Designing a Minibinder for an HxlR-Type Helix-Turn-Helix Protein

A phenylalanine, its aromatic ring set among several arginines, marked the site on the target, an HTH hxlR-type domain-containing protein from Pseudomonadota. The binder was an 87-residue miniprotein. All structures and binding effects were computed with a model, not measured.

Target sequence: MTLNAKNDKYGCPVCEKIAREEGLMNDVDDTPYCPVEKTLSLIGGKYKALILWRLMEGPMRFSQLARIVTGATPRTLTRQLRELEDDHLVHRHVYAEVPVRVEYSLTPQGESIYPILASMYRWGSGYLKAHGKKVGCAMKPPAGMETEEEDEAAAA

Starting binder: MSELDRLIERVGLEVLDEALRIRGYSEEERERARAFFRARFPEFRRYVLSELERRGRVDEEAIREIFMDVFMTAKDPYFDELIRRYA

Computed backbone of the complex, before any changes:
């Protein structure tokens, strides 16, 4: 599929310019979304993939997530979690008590991202090894992968 | 008030204030929230002591994590209700 040609209503930039100048082109956005670009927009950024990956292991409190996302400020982590919740990938569960207790978990849609993240991990691991680099991240290796290189937990 | 109680109170006020600043609450609203925290300190203290025992830690960082779990996760309507009810 030739996206650039299809996105130009008249099949060429010059023709499209002329049509716009003559008022023949509507402001209708029927541009198809690329599924890959959409997926990247949902899980991309500095911390979302890591958050989703760690929540595969079960519900977590904010402080637990903050420990694995050591470079994020509380403001950034709060925003990332809110965006994941707004995108229906993460569920925020509130336990009614004083003080209230909150845990974050994956929605079914959030859980369905696992194969994508696992493939990214496998590909990235291979890339790092091929370039003489060690695998070192807070993500647990996907099921069936070789033993990850151990790092001391909670080390500065 | 014990040294541990003073530490719990100080850290709780710090985290509460930070959580409210992140959300854009005014100084007046933050003052009311702090007053609420102090008025309900026995409840917060009991909760924190229980969590410290459960986590097997008794240090400032543990206290801070406990309060982050409470205040950083709350949504604005929760804080709005607490502030309104105390005023």
């Amino acid at each position: 599929m030739t996206l650039n040609a299809k996105n130009d209503k008249y099949g060429c930039p010059v023709c499209e310019k002329i049509a716009r100048e003559e008022g023949l082109m509507n402001d209708v956005d029927d541009t198809p979304y690329c599924p890959v670009e959409k997926t990247l927009s949902l899980i991309g950024g500095k911390y979302k993939a890591l958050i989703l990956w760690r929540l595969m292991e079960g519900p977590m409190r904010f402080s637990q997530l903050a420990r694995i996302v050591t470079g994020a400020t509380p403001r950034t982590l709060t925003r990332q979690l809110r965006e994941l919740e707004d995108d229906h990938l993460v569920h925020r569960h509130v336990y009614a008590e004083v003080p209230v207790r909150v845990e974050y978990s994956l929605t079914p849609q959030g859980e369905s991202i696992y194969p994508i993240l696992a493939s990214m991990y496998r590909w990235g691991s291979g890339y790092l090894k091929a370039h003489g680099k060690k695998v070192g991240c807070a993500m647990k290796p996907p099921a069936g992968m070789e033993t990850e290189e151990e790092d001391e937990a909670a080390a500065a | 008030m014990s040294e541990l109680d003073r530490l719990i109170e100080r850290v709780g006020l710090e985290v509460l204030d930070e959580a409210l600043r992140i959300r854009g609450y005014s100084e007046e609203e933050r003052e009311r929230a702090r007053a609420f925290f102090r008025a309900r300190f026995p409840e917060f203290r009991r909760y924190v002591l229980s969590e410290l025992e459960r986590r097997g830690r008794v240090d400032e960082e543990a206290i801070r994590e406990i309060f982050m779990d409470v205040f950083m996760t709350a949504k604005d309507p929760y804080f709005d209700e607490l502030i309104r009810r105390y005023a």

Each round was compared with the parent sequence, the best design up to that point. Residues belong to the binder unless labelled as the target's.

Round 1. M72->L placed a branched hydrophobic side chain in helix 3. The starting binder had no reliable docking position, so methionine's partners were unknown. The mutant was predicted to hold the target more weakly and was discarded. Its placement was uncertain too.

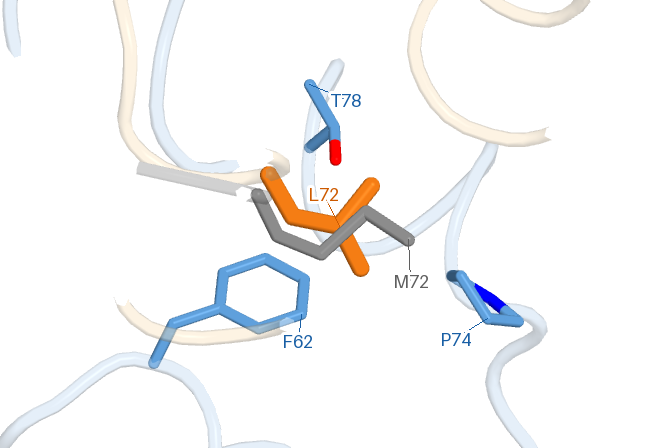
M72->L near target F62, P74 and T78, with the old side chain gray, the new one orange and target residues blue. Each close-up shows one of several predicted models, with close polar atoms joined by dashes; the text counts only contacts that most of the models share.

Round 2. D69->G removed an acidic side chain, with no assignable contacts, from helix 3. The binder bearing glycine was predicted to stick worse than the parent sequence. It remained unplaced, though glycine's tendency to loosen helices may have contributed.

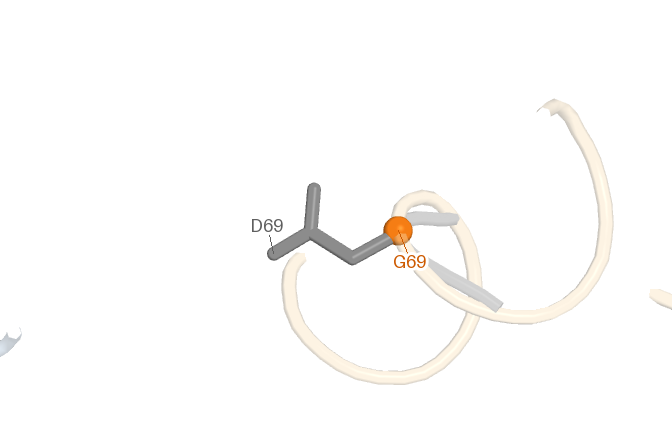
D69->G, with the old binder overlaid on the new pose and no target residue close enough to draw.

Round 3. E18->K reversed a charge in helix 1, where glutamate's partners were also unknown. Introducing lysine lowered the predicted affinity. No dependable complex emerged, but added positive charge plausibly suited an arginine-rich site poorly.

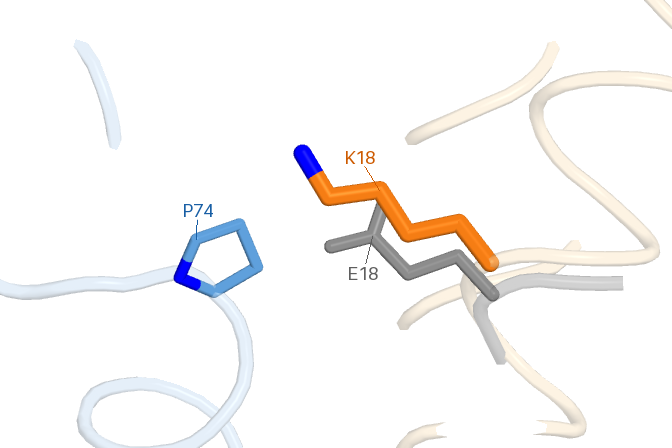
E18->K near target P74.

Round 4. T73->I exchanged a helix 3 hydroxyl, as yet without defined partners, for more hydrocarbon. With this mutation, the target was expected to be held more weakly. Docking remained too uncertain to show why.

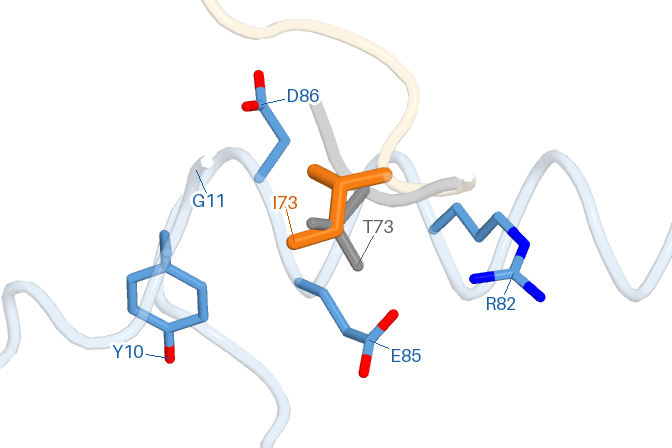
T73->I near target Y10, G11, R82, E85 and D86, with the old binder overlaid on the new pose.

Round 5. D69->N neutralized the unplaced aspartate while preserving its size. This binder was predicted to stick worse than the parent sequence and again lacked a settled position. Both substitutions here removed the negative charge, suggesting that it mattered.

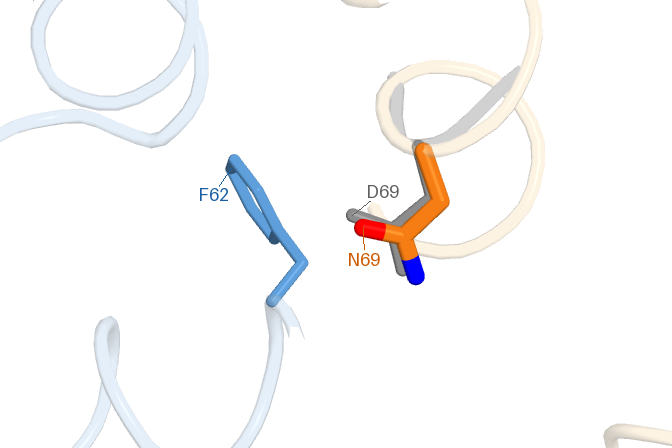
D69->N near target F62, with the old binder overlaid on the new pose.

Round 6. E65->K reversed a helix 3 charge whose contacts were undetermined. Introducing it reduced the computed affinity, leaving the starting binder as the parent sequence. Repulsion from target arginines was possible, but there was no trustworthy complex to confirm it.

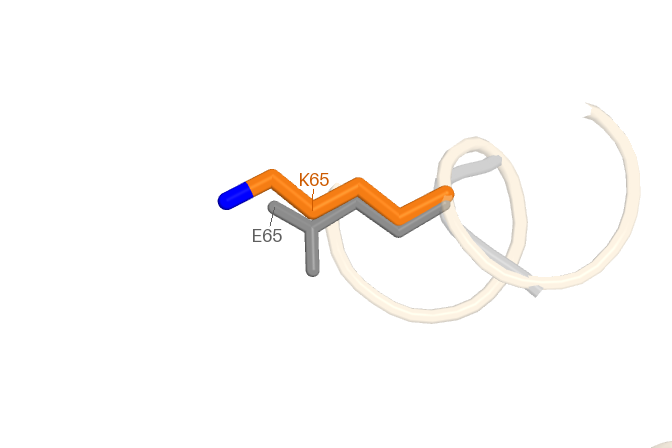
E65->K, with the old binder overlaid on the new pose and no target residue close enough to draw.

Round 7. D76->E lengthened an acidic side chain in helix 4, of unknown partners, by one methylene. With it, the target was predicted to be held far more tightly, and the mutant became the parent sequence. The binder now docked convincingly, with E76 forming a salt bridge to target R82. The extra reach probably brought the opposite charges together.

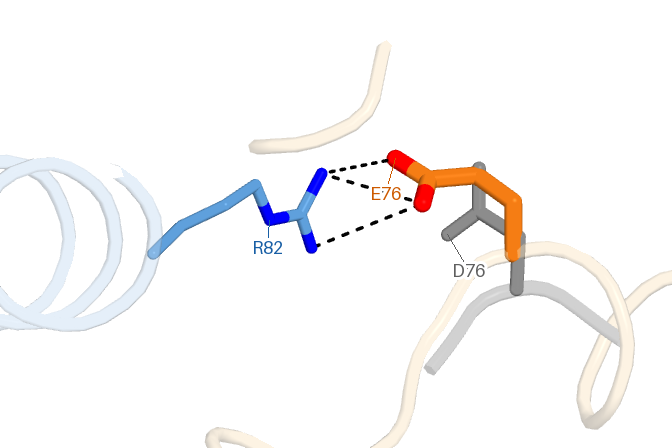
D76->E beside target R82.

Round 8. F36->W enlarged a helix 2 aromatic residue that made no persistent contact with the target. The binder bearing tryptophan was predicted to stick better, and the mutation was kept. W36 made no lasting contact either, so the interface did not explain the gain; firmer packing within the binder was one possibility.

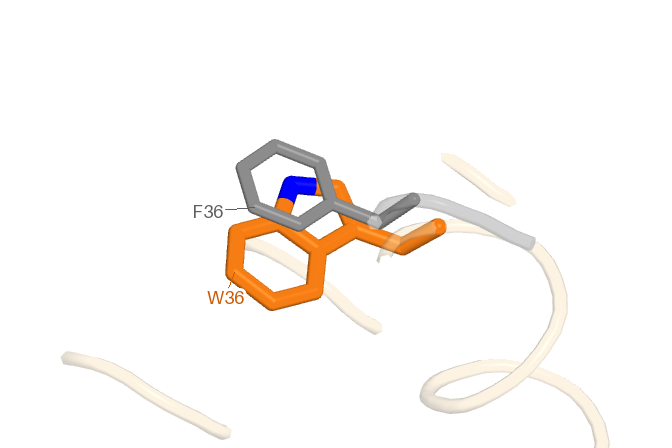
F36->W, with no target residue close enough to draw.

Round 9. R23->K altered a helix 1 residue whose positive charge lay near target R82. Introducing lysine lowered the predicted affinity, and arginine stayed. The like charges remained neighbours, so the contacts offered no explanation.

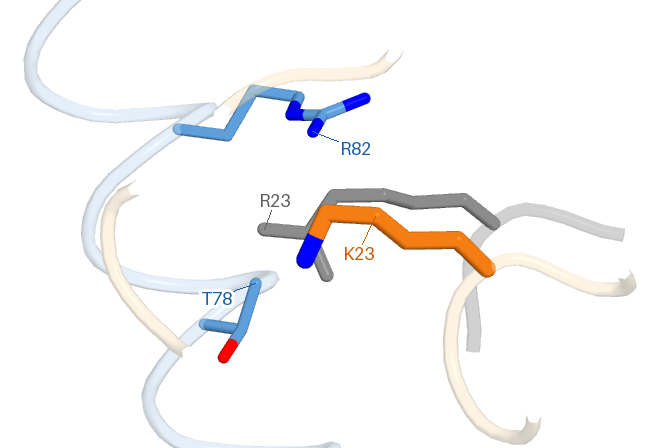
R23->K near target T78 and R82.

Round 10. M72->A + K75->I changed two interface residues. M72 had rested against target F62 and P74, while K75, in a loop, had formed a salt bridge to target E85 and lain along the like-charged target R92. The double mutant was predicted to hold the target far more weakly and was dropped. It no longer docked reliably. Lost hydrophobic packing, lost charge pairing or both could have been responsible.

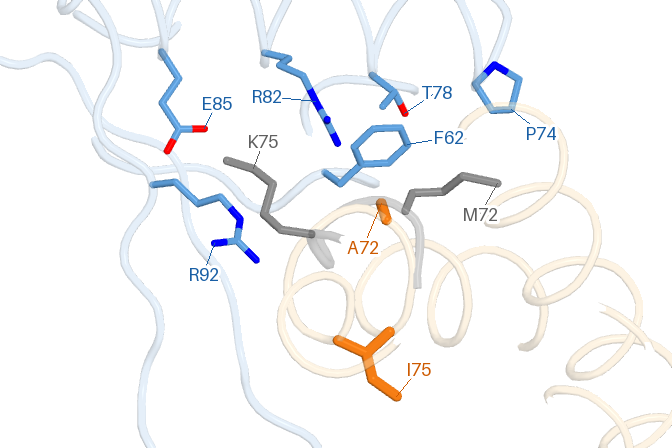
M72->A + K75->I overlaid on the earlier pose, near target F62, P74, E85 and R92.

Round 11. R23->N removed the positive charge beside target R82. This binder was predicted to stick worse than the parent sequence. N23 hydrogen-bonded to target R82 and I22 gained contact with target T78, but F44 left target P99 and the E76 salt bridge disappeared. Those losses may have outweighed the gains. Since lysine had also fared worse, arginine apparently supplied something beyond charge.

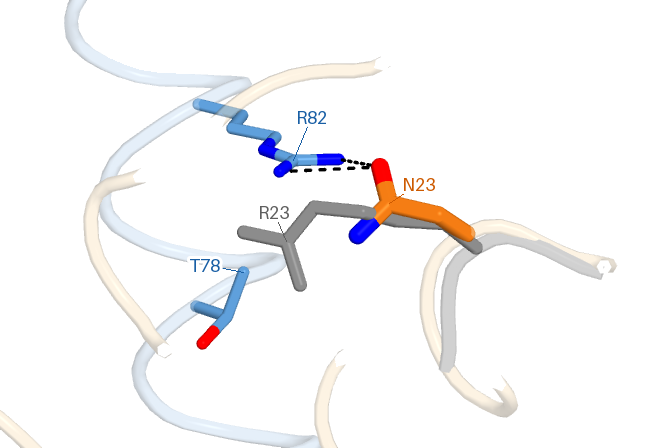
R23->N near target T78 and R82.

Round 12. K75->Y put an aromatic ring in place of the lysine that touched target E85 and R92. Introducing it sharply lowered the predicted affinity, so lysine was retained. The binder lost its defined position. This single mutation showed that position 75 was sensitive by itself, probably because a neutral side chain could not form the salt bridge.

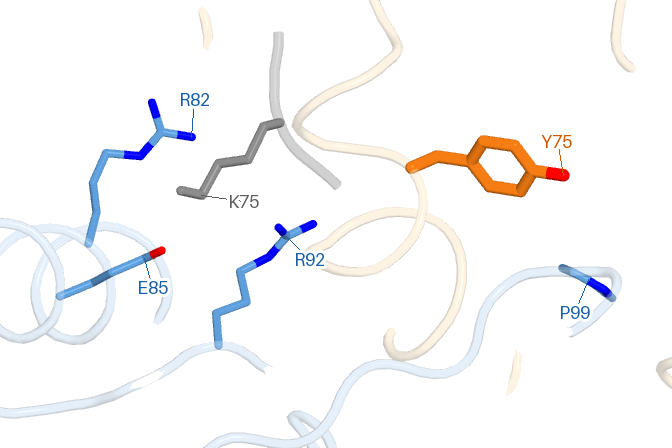
K75->Y overlaid on the earlier pose, near target R82, E85, R92 and P99.

Round 13. I22->Y enlarged a helix 1 residue nestled against target P74 and R75. The target was expected to be held about as tightly as before, and the parent sequence stood. Tyrosine kept target R75 and traded target P74 for T78, apparently an even exchange.

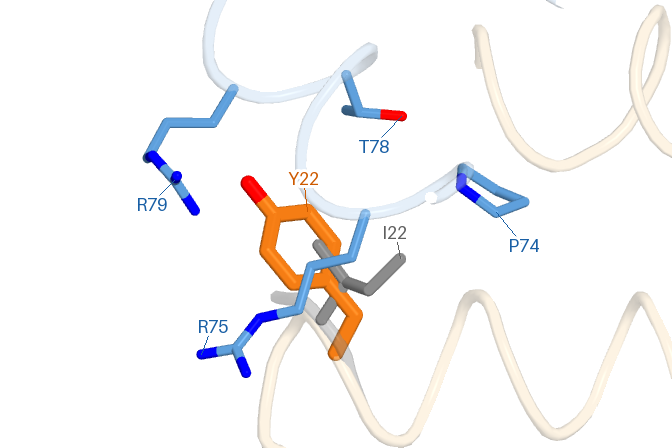
I22->Y near target P74, R75, T78 and R79.

Round 14. R57->W + K75->W replaced two basic loop residues, the first near the like-charged target R67, the second against target E85 and R92. The binder bearing both was predicted to stick far worse and was set aside. It had no dependable placement. The result fitted a need for lysine at 75, but the effect of R57->W could not be separated.

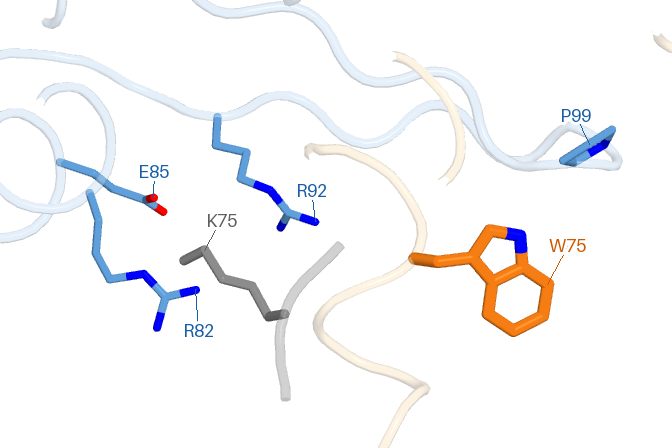
K75->W overlaid on the earlier pose, near target R82, E85, R92 and P99.

Round 15. I22->V trimmed a carbon from the side chain touching target P74 and R75. Introducing valine greatly lowered the predicted affinity, and isoleucine stayed. V22 reached only target R75, and E18 also lost target P74. Unlike tyrosine, valine was probably too short to find a compensating contact.

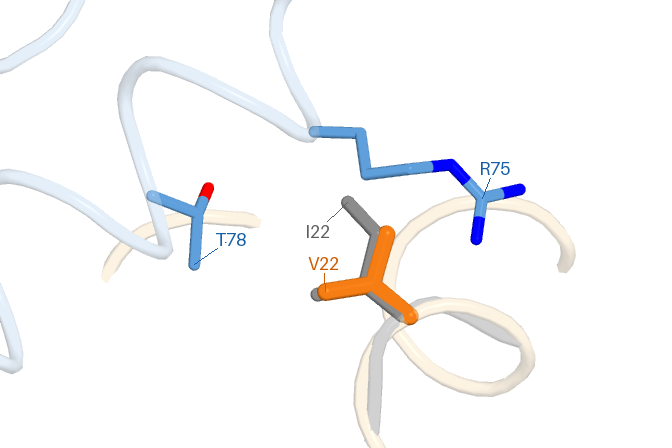
I22->V near target R75 and T78, with the old binder overlaid on the new pose.

Round 16. M72->Y substituted a rigid ring for the flexible chain lying against target F62 and P74. With it, the target was predicted to be held far more weakly, so methionine remained. Tyrosine kept both partners, but E18 lost target P74. As leucine had also scored lower, the fit may have depended on methionine's slender, unbranched shape.

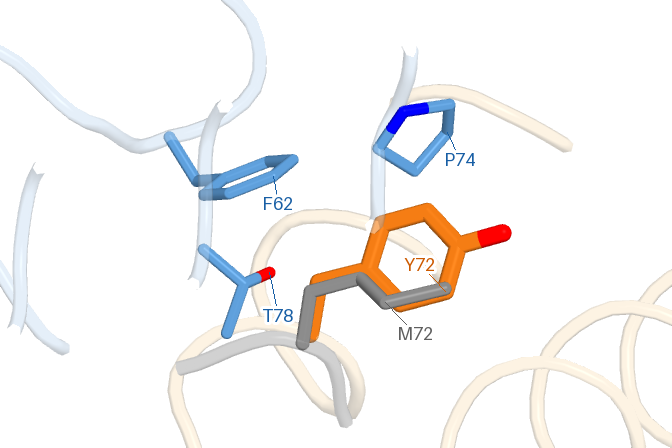
M72->Y near target F62, P74 and T78.

Round 17. E61->R + T73->S changed helix 3 twice. E61 had made no consistent target contact; T73 had touched target F62, V102 and Y104 and formed a backbone hydrogen bond to target R92. The binder bearing both was predicted to stick far better and became the parent sequence. S73 kept all these contacts except target F62, while the new arginine lay near the like-charged target R67. The contacts did not explain the gain, and neither mutation was tested alone. Serine may have eased crowding, consistent with the poorer result for isoleucine.

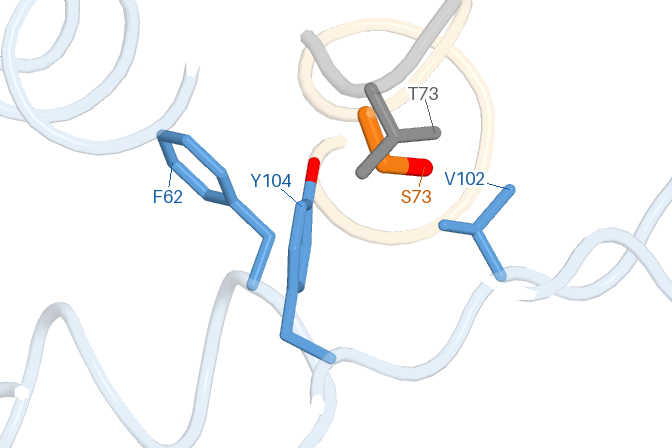
T73->S near target F62, V102 and Y104.

Round 18. M72->V + E76->N shortened the side chain against target F62 and P74 and neutralized the partner of target R82. Introducing the pair steeply lowered the predicted affinity, and it was not kept. Reliable docking was lost. Missing packing and the missing salt bridge were both plausible causes.

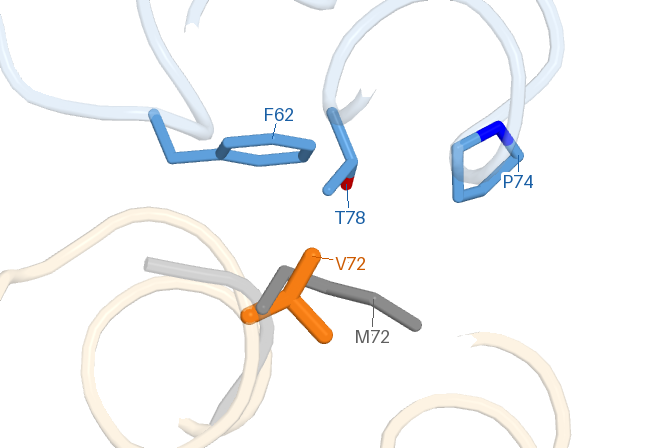
M72->V overlaid on the earlier pose, near target F62, P74 and T78.

The best design came from round 17 and carried F36->W + E61->R + T73->S + D76->E. It docked with confidence and was predicted to bind far better than the starting binder.

Final binder: MSELDRLIERVGLEVLDEALRIRGYSEEERERARAWFRARFPEFRRYVLSELERRGRVDERAIREIFMDVFMSAKEPYFDELIRRYA

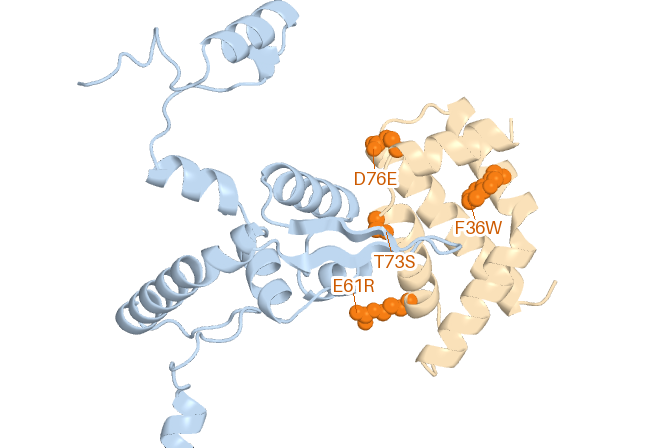
The final complex, with the target pale blue, the binder pale orange and side chains that differ from the start as orange spheres.

The predictions favored a hydrophobic centre flanked by salt bridges. At the centre, M68 and M72 covered target F62, while M72, I22 and E18 met target P74. Position 72 did best with methionine, and position 22 with isoleucine or tyrosine. Nearby, the small S73 fitted against target V102 and Y104, and Y47 and V70 touched target P99.

Around this centre, the model favored glutamate at 76 for target R82, lysine at 75 for target E85, and glutamate at 65 for target R67. Aspartate was preferred at 69, where it hydrogen-bonded to the side chain of target S63 and the backbone of target F62 and S63. Away from the interface, tryptophan was preferred at 36.

The predictions disfavored removing or reversing these charges, shortening residue 22 or 76, and replacing M72. They also argued against judging a like-charge contact in isolation: R23, though close to target R82, outperformed both of its replacements.